A binder for this site on the antibiotic biosynthesis monooxygenase of Actinomycetes faces a mixed surface. Aromatic rings and small alanines lie beside acidic and amide side chains along a helical stretch, bordered by strands and a glycine-rich loop. The problem is to cover the nonpolar parts without stranding polar groups away from both water and a hydrogen-bonding partner. All structures and binding outcomes here are computed, not measured.

Target sequence: MPYVHVAHTPGQSLADYRAVAAEAVGDDPPQGLLVSIAGDADGALHTVDVWDSQASADRFAAERLFPAFQKTGRGPGAEATYVVFETDQVSLDGGAR

Starting minibinder: VIKLPYKFKGKKYEIKLPFNDDIDDDDLEELLKDLKKFLKKVSKESFDEEFFKDFIKLFKKFSKKNSKAANALRFLYQLIFFSN

A model of the two together, with the target as the first chain:
């Protein structure tokens, strides 16, 4: 079941995201990541990540993302929030064109 | 929902753990024991060189045994590692 992770991180920006992504991902895309979207809005970093399963997302967090947060010193603080859900309604073709 | 208290930087907190409905009783006991041990280190401010590794080990165990409870540990990470 596809697993969606939507995050809202006040006080962070795309620059912070890119620094973490360079460390966590680099040239080695994480297994099971289907979609990754990040953007600045209203003084906060917003991300949407879609995984083929929660197991894939959790594995990336434990093995790559959390260590990257530690190494870069950039990561979500206590004010960060997120919404998670499973869904089979994932489309990337923008309405079948 | 299971609630476990802890202290961090002089304030009292509570982690709220929603578990999947089908969790085995032995798995539940093991996860709670390990989490309580970790939270005791947090409350005593026992932040040794293995502390981050202990969190990662705990998160992996939760992720394998109960995905709903693993999500609660993401909030714990945010508080402990990136809060002043």
């Amino acid at each position: 079941m596809p697993y969606v992770h939507v995050a809202h991180t006040p006080g962070q920006s795309l620059a912070d995201y890119r620094a973490v992504a360079a460390e966590a991902v680099g040239d080695d895309p994480p297994q099971g990541l289907l979609v990754s979207i990040a953007g600045d809005a209203d003084g906060a970093l917003h991300t949407v990540d879609v995984w083929d399963s929660q197991a894939s997302a959790d594995r990336f967090a434990a093995e790559r993302l959390f260590p990257a947060f530690q190494k870069t010193g950039r990561g979500p603080g206590a004010e960060a929030t997120y919404v998670v859900f499973e869904t089979d309604q994932v489309s990337l073709d923008g309405g079948a064109r | 929902v299971i609630k476990l208290p802890y202290k961090f930087k002089g304030k009292k907190y509570e982690i709220k753990l929603p578990f999947n409905d089908d969790i085995d009783d032995d798995d539940l006991e093991e996860l709670l024991k390990d989490l309580k041990k970790f939270l005791k280190k947090v409350s005593k401010e026992s932040f040794d060189e293995e502390f981050f590794k202990d969190f990662i080990k705990l998160f992996k165990k939760f992720s394998k045994k109960n995905s709903k409870a693993a999500n609660a540990l993401r909030f714990l990470y945010q508080l402990i590692f990136f809060s002043n």

The 84-residue binder meets the site with its second and third helices. Every mutation is in the binder, and each step is compared with the reference, the best design so far.

Step 1 combines F52W and N71Y. In helix 2, F52 rests on target F66, P67 and Q70; in helix 3, N71 hydrogen-bonds to target Y3, Q54 and Y82. The variant scores far below the reference and cannot be placed reliably on the target. Either larger ring may crowd the interface.

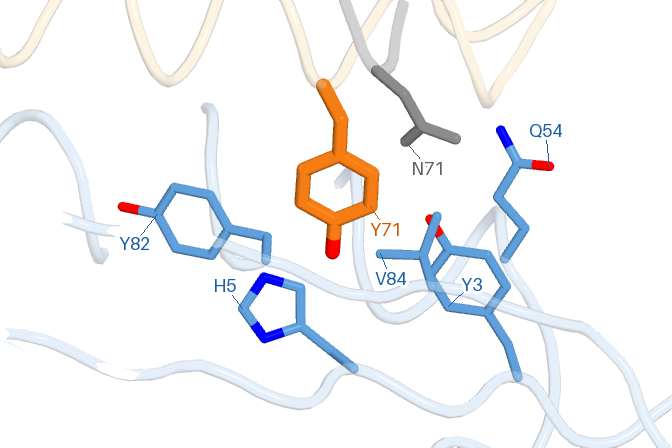
N71Y near target Y3, Q54 and Y82, with the old side chain gray, the new one orange and target residues blue. Here and below, any dashes link polar atoms that lie close in one sampled model; the text goes by what most predictions agree on, which may be fewer bonds.

Step 2 makes Q78F and S83L. Q78, in helix 3, touches target P76 and hydrogen-bonds to the G77 backbone, while loop residue S83 grazes target A78. This design scores below the reference. F78 reaches target F66, F69, P76 and Y82, and L83 meets target A78, but the G77 bond disappears and binder S67 stops packing against target Q54. The added nonpolar contact apparently does not repay these losses.

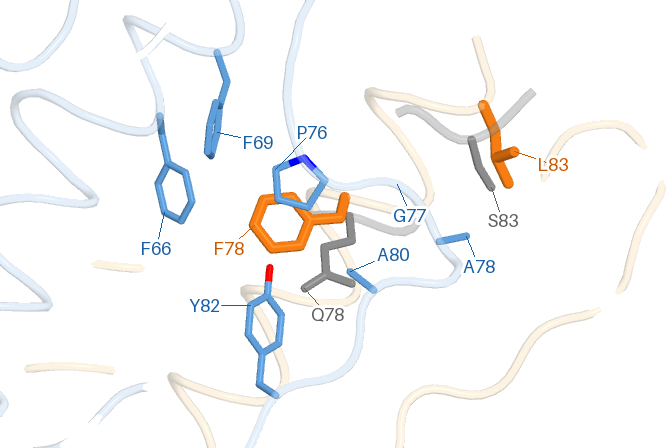
Q78F and S83L with target F66, F69, P76, A78 and Y82.

In step 3, F59D and Y77R replace a ring on each helix. F59 covers target D58, A61, A62 and F66; Y77 lies against target F66 and F69 and hydrogen-bonds to Q70. The score falls far below the reference, with no dependable model of the complex. Burying charges on this largely nonpolar patch is probably costly.

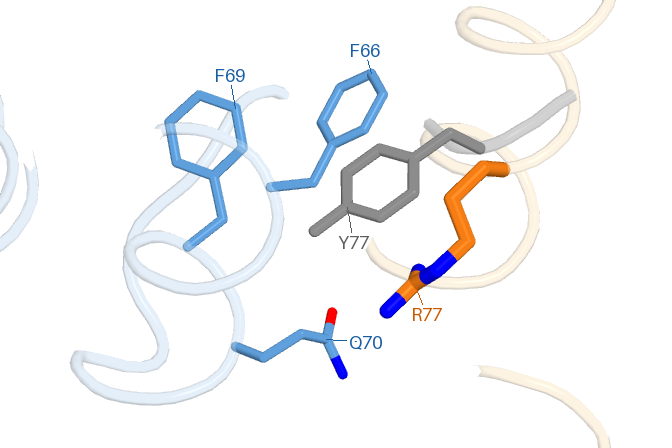
Y77R, overlaid on the earlier design's pose, with target F66, F69 and Q70.

Step 4 adds a hydroxyl in helix 2 with F55Y and removes one with Y77F. Both original rings touch target F66. The pair scores far below the reference, and its placement is uncertain. A buried hydroxyl at 55 or a missing bond to target Q70 could be responsible.

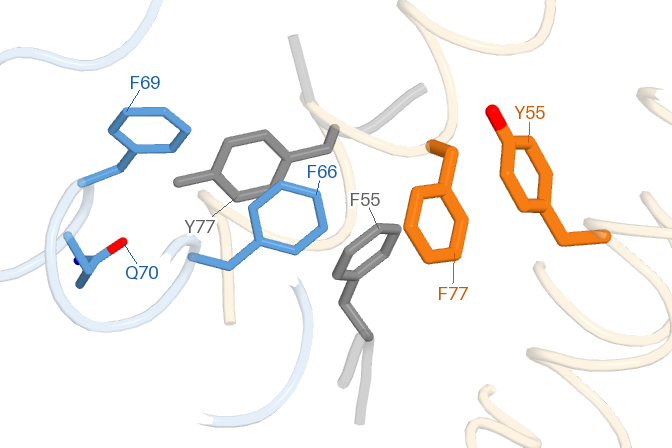
Y77F and F55Y beside target F66, F69 and Q70.

Step 5 pairs I56F with F82R. I56, in helix 2, contacts target A62 and F66; F82, in helix 3, covers target F69, G73, R74 and G75. The result is far below the reference, without a trustworthy binding geometry. Crowding at 56 is plausible, as is repulsion between the new arginine and target R74.

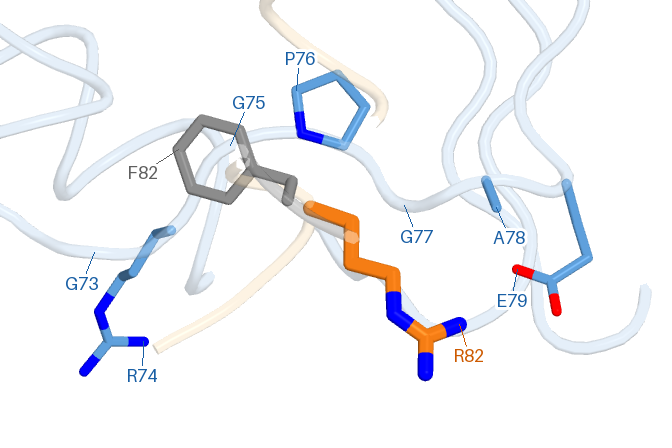
F82R along the target loop from G73 to A78.

Step 6 tries F82H at that same loop contact, together with S63N, which replaces a helix 2 serine hydrogen-bonded to target D58. It scores far below the reference and yields no clear pose. Histidine is more polar than phenylalanine, and asparagine may not fit where serine does.

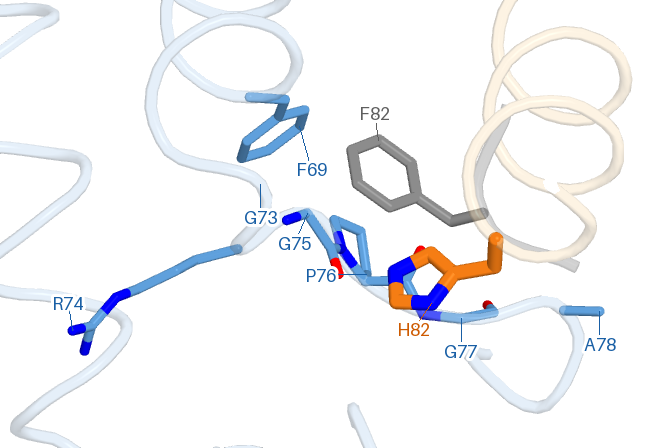
F82H near target F69, G73, R74 and G75.

Step 7 joins F55M, at a contact with target F66, to N71Y, at the hydrogen bonds to target Y3, Q54 and Y82. The design lands far below the reference, its interface unresolved. Sharing N71Y with step 1 casts suspicion on the tyrosine, though neither step isolates it.

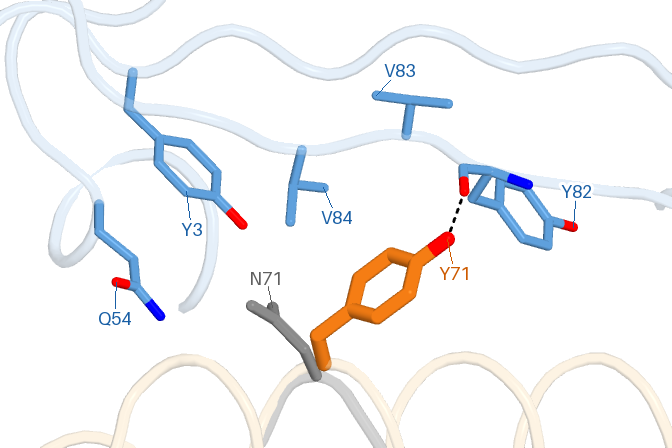
N71Y among target Y3, Q54, Y82 and V84.

In step 8, F52W and Y77V alter rings that both contact target F66 and Q70. Together they score far below the reference, and no reliable complex emerges. Valine is probably too short to replace tyrosine and is less suited to a helix, although the tryptophan may also contribute.

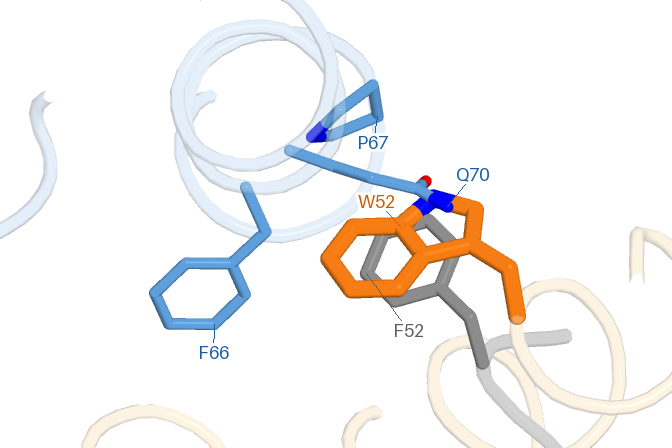
F52W beside target F66, P67 and Q70.

Step 9 introduces N66D and F75R. Loop residue N66 has no lasting target contact, and F75, in helix 3, only brushes target Y82. The variant scores far below the reference and has no well-defined pose. The contacts do not explain this; the new charges might disturb the binder's own fold.

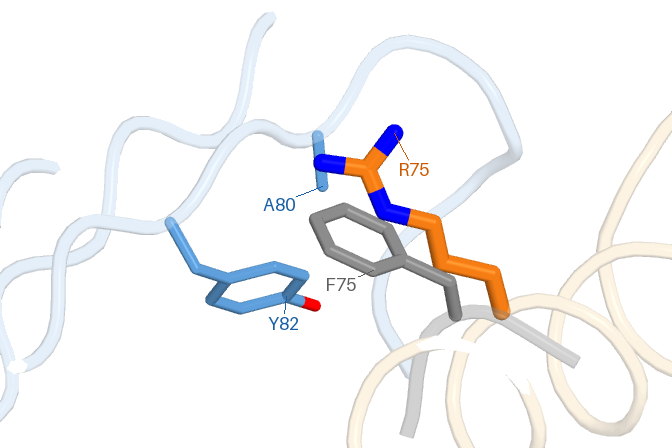
F75R near target A80 and Y82.

Step 10 makes F59N, over target D58, A61, A62 and F66, and S83T, at the fringe near target A78. Its score is far below the reference, and its contacts cannot be assigned. A small amide would probably leave much of the ring's patch uncovered.

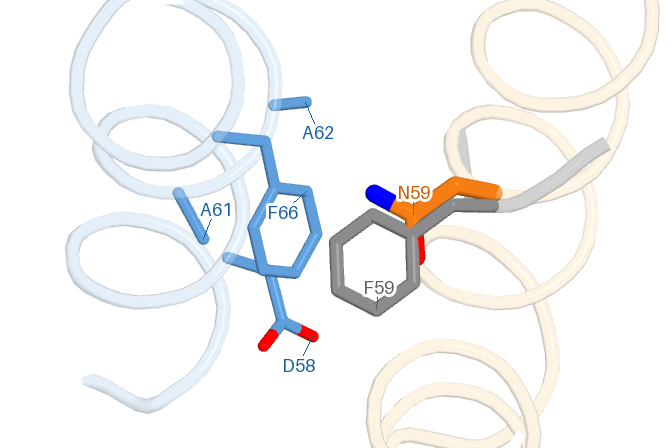
F59N, overlaid on the earlier design's pose, with target D58, A61, A62 and F66.

Step 11 puts F59I on that patch and Q78I at the contact with target P76 and G77. This combination scores far below the reference, with no credible placement. Isoleucine offers neither a flat ring nor a side-chain hydrogen bond, and either lack may matter.

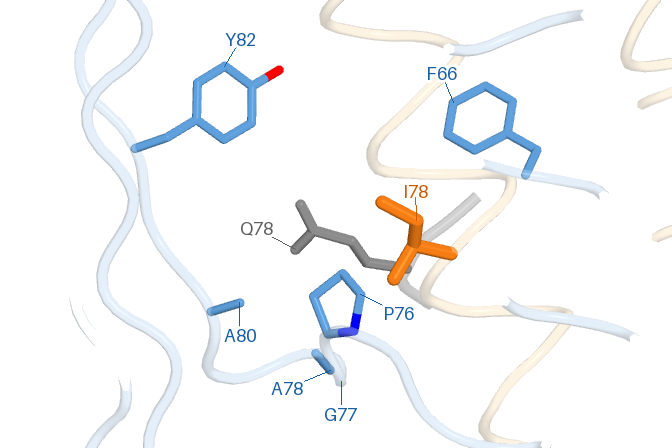
Q78I, overlaid on the earlier design's pose, with target P76, G77 and Y82.

Step 12 changes the same contacts with F59Y and Q78I. The score is again far below the reference and the pose uncertain. Position 59 stays aromatic, so the added hydroxyl, the isoleucine at 78, or both may be at fault.

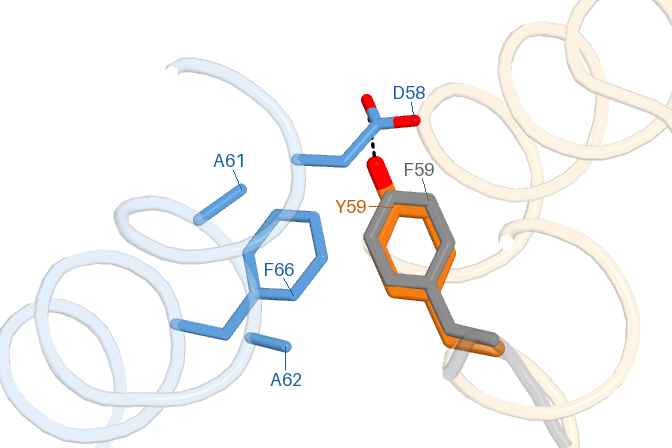
F59Y against target D58, A61, A62 and F66.

Step 13 revisits both sites with F59H and Q78L. It too scores far below the reference, without a settled interface. Every nonpolar replacement at 78 has accompanied a decline, suggesting a preference for a polar group, though none is tested alone.

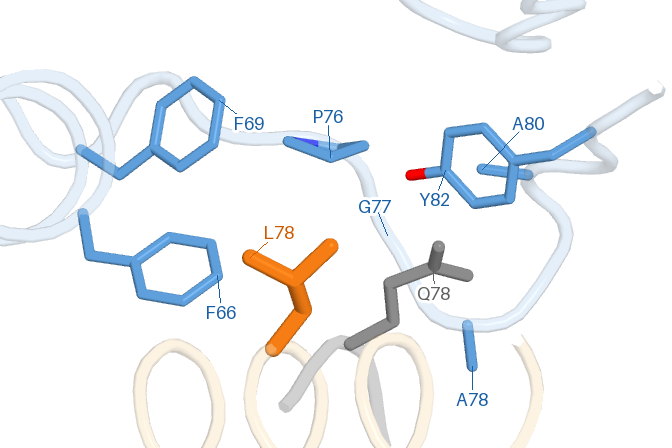
Q78L near target F69, P76, G77 and Y82.

Step 14 combines F52H, over target F66, P67 and Q70, with R74Y in helix 3. Binder R74 forms a salt bridge with target D58 and leans on target Y82. The variant comes in far below the reference and cannot be positioned with confidence. A more polar ring at 52 or a rigid one at 74 may fit poorly.

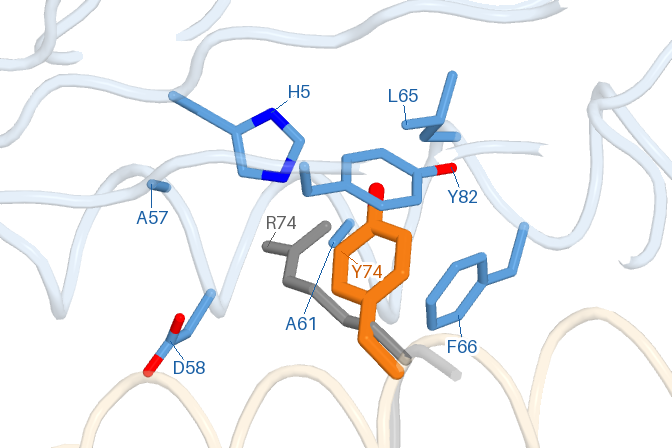
R74Y among target H5, D58, A61 and Y82.

Step 15 places F52K at the same helix 2 contact and S67L at the start of helix 3, where serine packs against and hydrogen-bonds to target Q54. The design scores below the reference. Its geometry is uncertain, but lysine gives up aromatic packing and leucine may be too bulky beside target Q54.

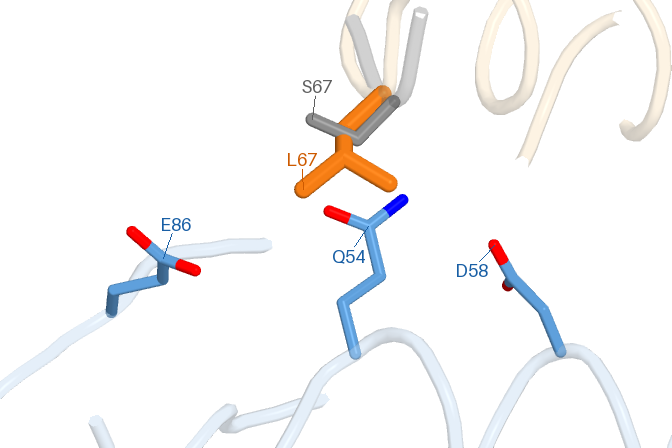
S67L near target Q54, D58 and E86.

Step 16 shortens two side chains with S67G and Q78N, at the contacts with target Q54 and with target P76 and G77, respectively. The variant scores far above the reference and replaces it, so both mutations carry forward. G67 retains a backbone hydrogen bond to target Q54. N78 lies against target P76 and G77 and hydrogen-bonds to target Y82 instead of G77, while binder F82 loses contact with target R74. Smaller residues may let helix 3 seat more comfortably, but the credit cannot be divided.

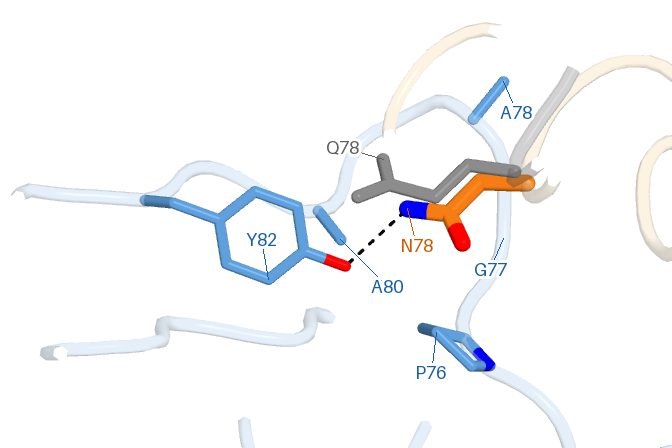
Q78N with target P76, G77 and Y82.

Step 17 makes N71Q and F75I. In the new reference, N71 hydrogen-bonds to target Y3 and Q54, and F75 rests on target Y82. The score is about level with the reference, and neither mutation is kept. Q71 bonds to target H5 and touches V84, while I75 still meets target Y82. Binder R74 exchanges its salt bridge with target D58 for packing against H5. Gains and losses seem to cancel.

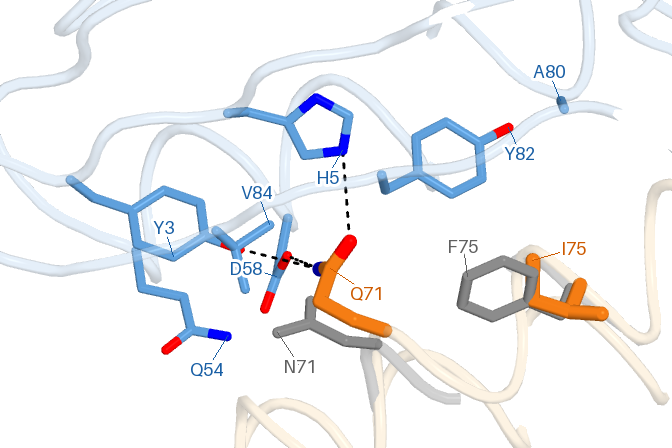
N71Q and F75I with target Y3, H5, Q54, Y82 and V84.

Step 18 pairs N71Q, at those same hydrogen bonds, with A70T, where a helix 3 alanine scarcely reaches target D58. This design scores above the reference, and both mutations are retained. T70 hydrogen-bonds to target Q54 and packs against D58. Q71 touches target V84, and binder R74 again trades its salt bridge for contact with target H5. Threonine may supply the partner that target Q54 loses with the asparagine, although the comparison with step 17 is imperfect because position 75 also differs.

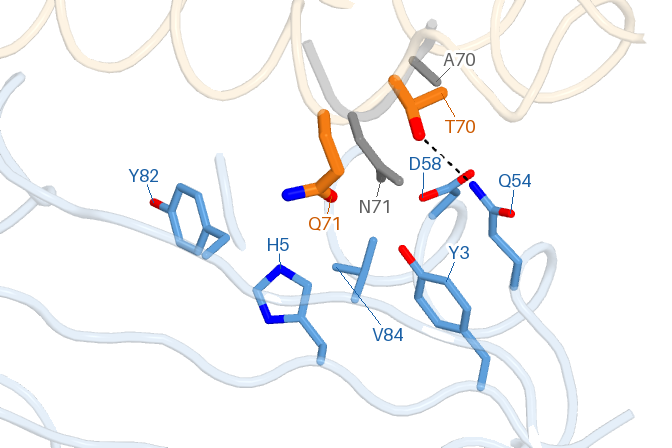
N71Q and A70T with target Y3, H5, Q54, D58 and V84.

Step 19 combines V42I and Y77F. V42, in helix 1, makes no persistent target contact. Y77 packs against target F66 and F69 and hydrogen-bonds to Q70 and the F66 backbone. The pair scores below the reference. I42 stays out of the interface, and F77 keeps the packing but loses the hydrogen bonds. The missing hydroxyl is the likelier cause, consistent with step 4, though an effect of I42 on the fold is possible.

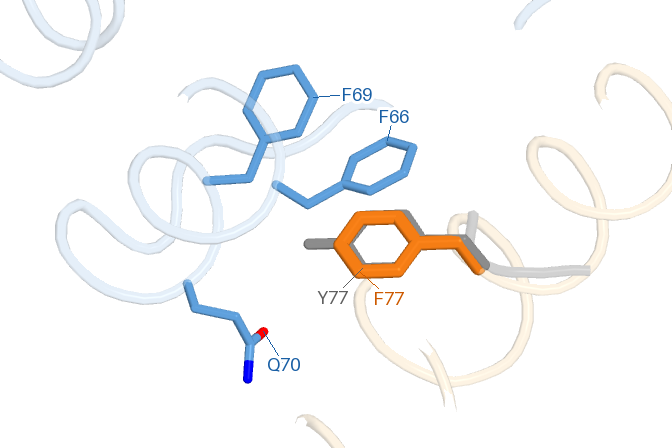
Y77F beside target F66, F69 and Q70.

The best design is that of step 18, carrying S67G, A70T, N71Q and Q78N. It scores far above the start, and its interface is predicted with confidence.

Final sequence: VIKLPYKFKGKKYEIKLPFNDDIDDDDLEELLKDLKKFLKKVSKESFDEEFFKDFIKLFKKFSKKNGKATQALRFLYNLIFFSN

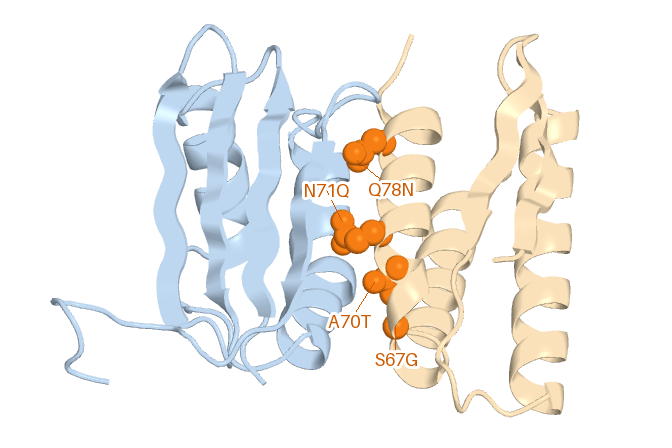
The final complex, with the target pale blue, the binder pale orange and side chains that differ from the start as orange spheres.

The predictions favor a nonpolar face over target A62 and F66, supplied by binder F52, F55, I56 and F59, with binder F81 and F82 extending it toward target Q70, F69 and the loop. At binder position 77 they favor tyrosine, whose ring packs while its hydroxyl forms hydrogen bonds. Elsewhere on helix 3, the preferred residues are supported as pairs: glycine at 67 near target Q54 with a short amide at 78 bonding to target Y82, and threonine at 70 bonding to target Q54 with glutamine at 71 reaching target V84. The salt bridge to target D58 appears dispensable. Designs that put charges in place of the aromatic contacts, reshape those rings, or place bulky hydrophobic side chains at 67, 71 or 78 are predicted to bind less well.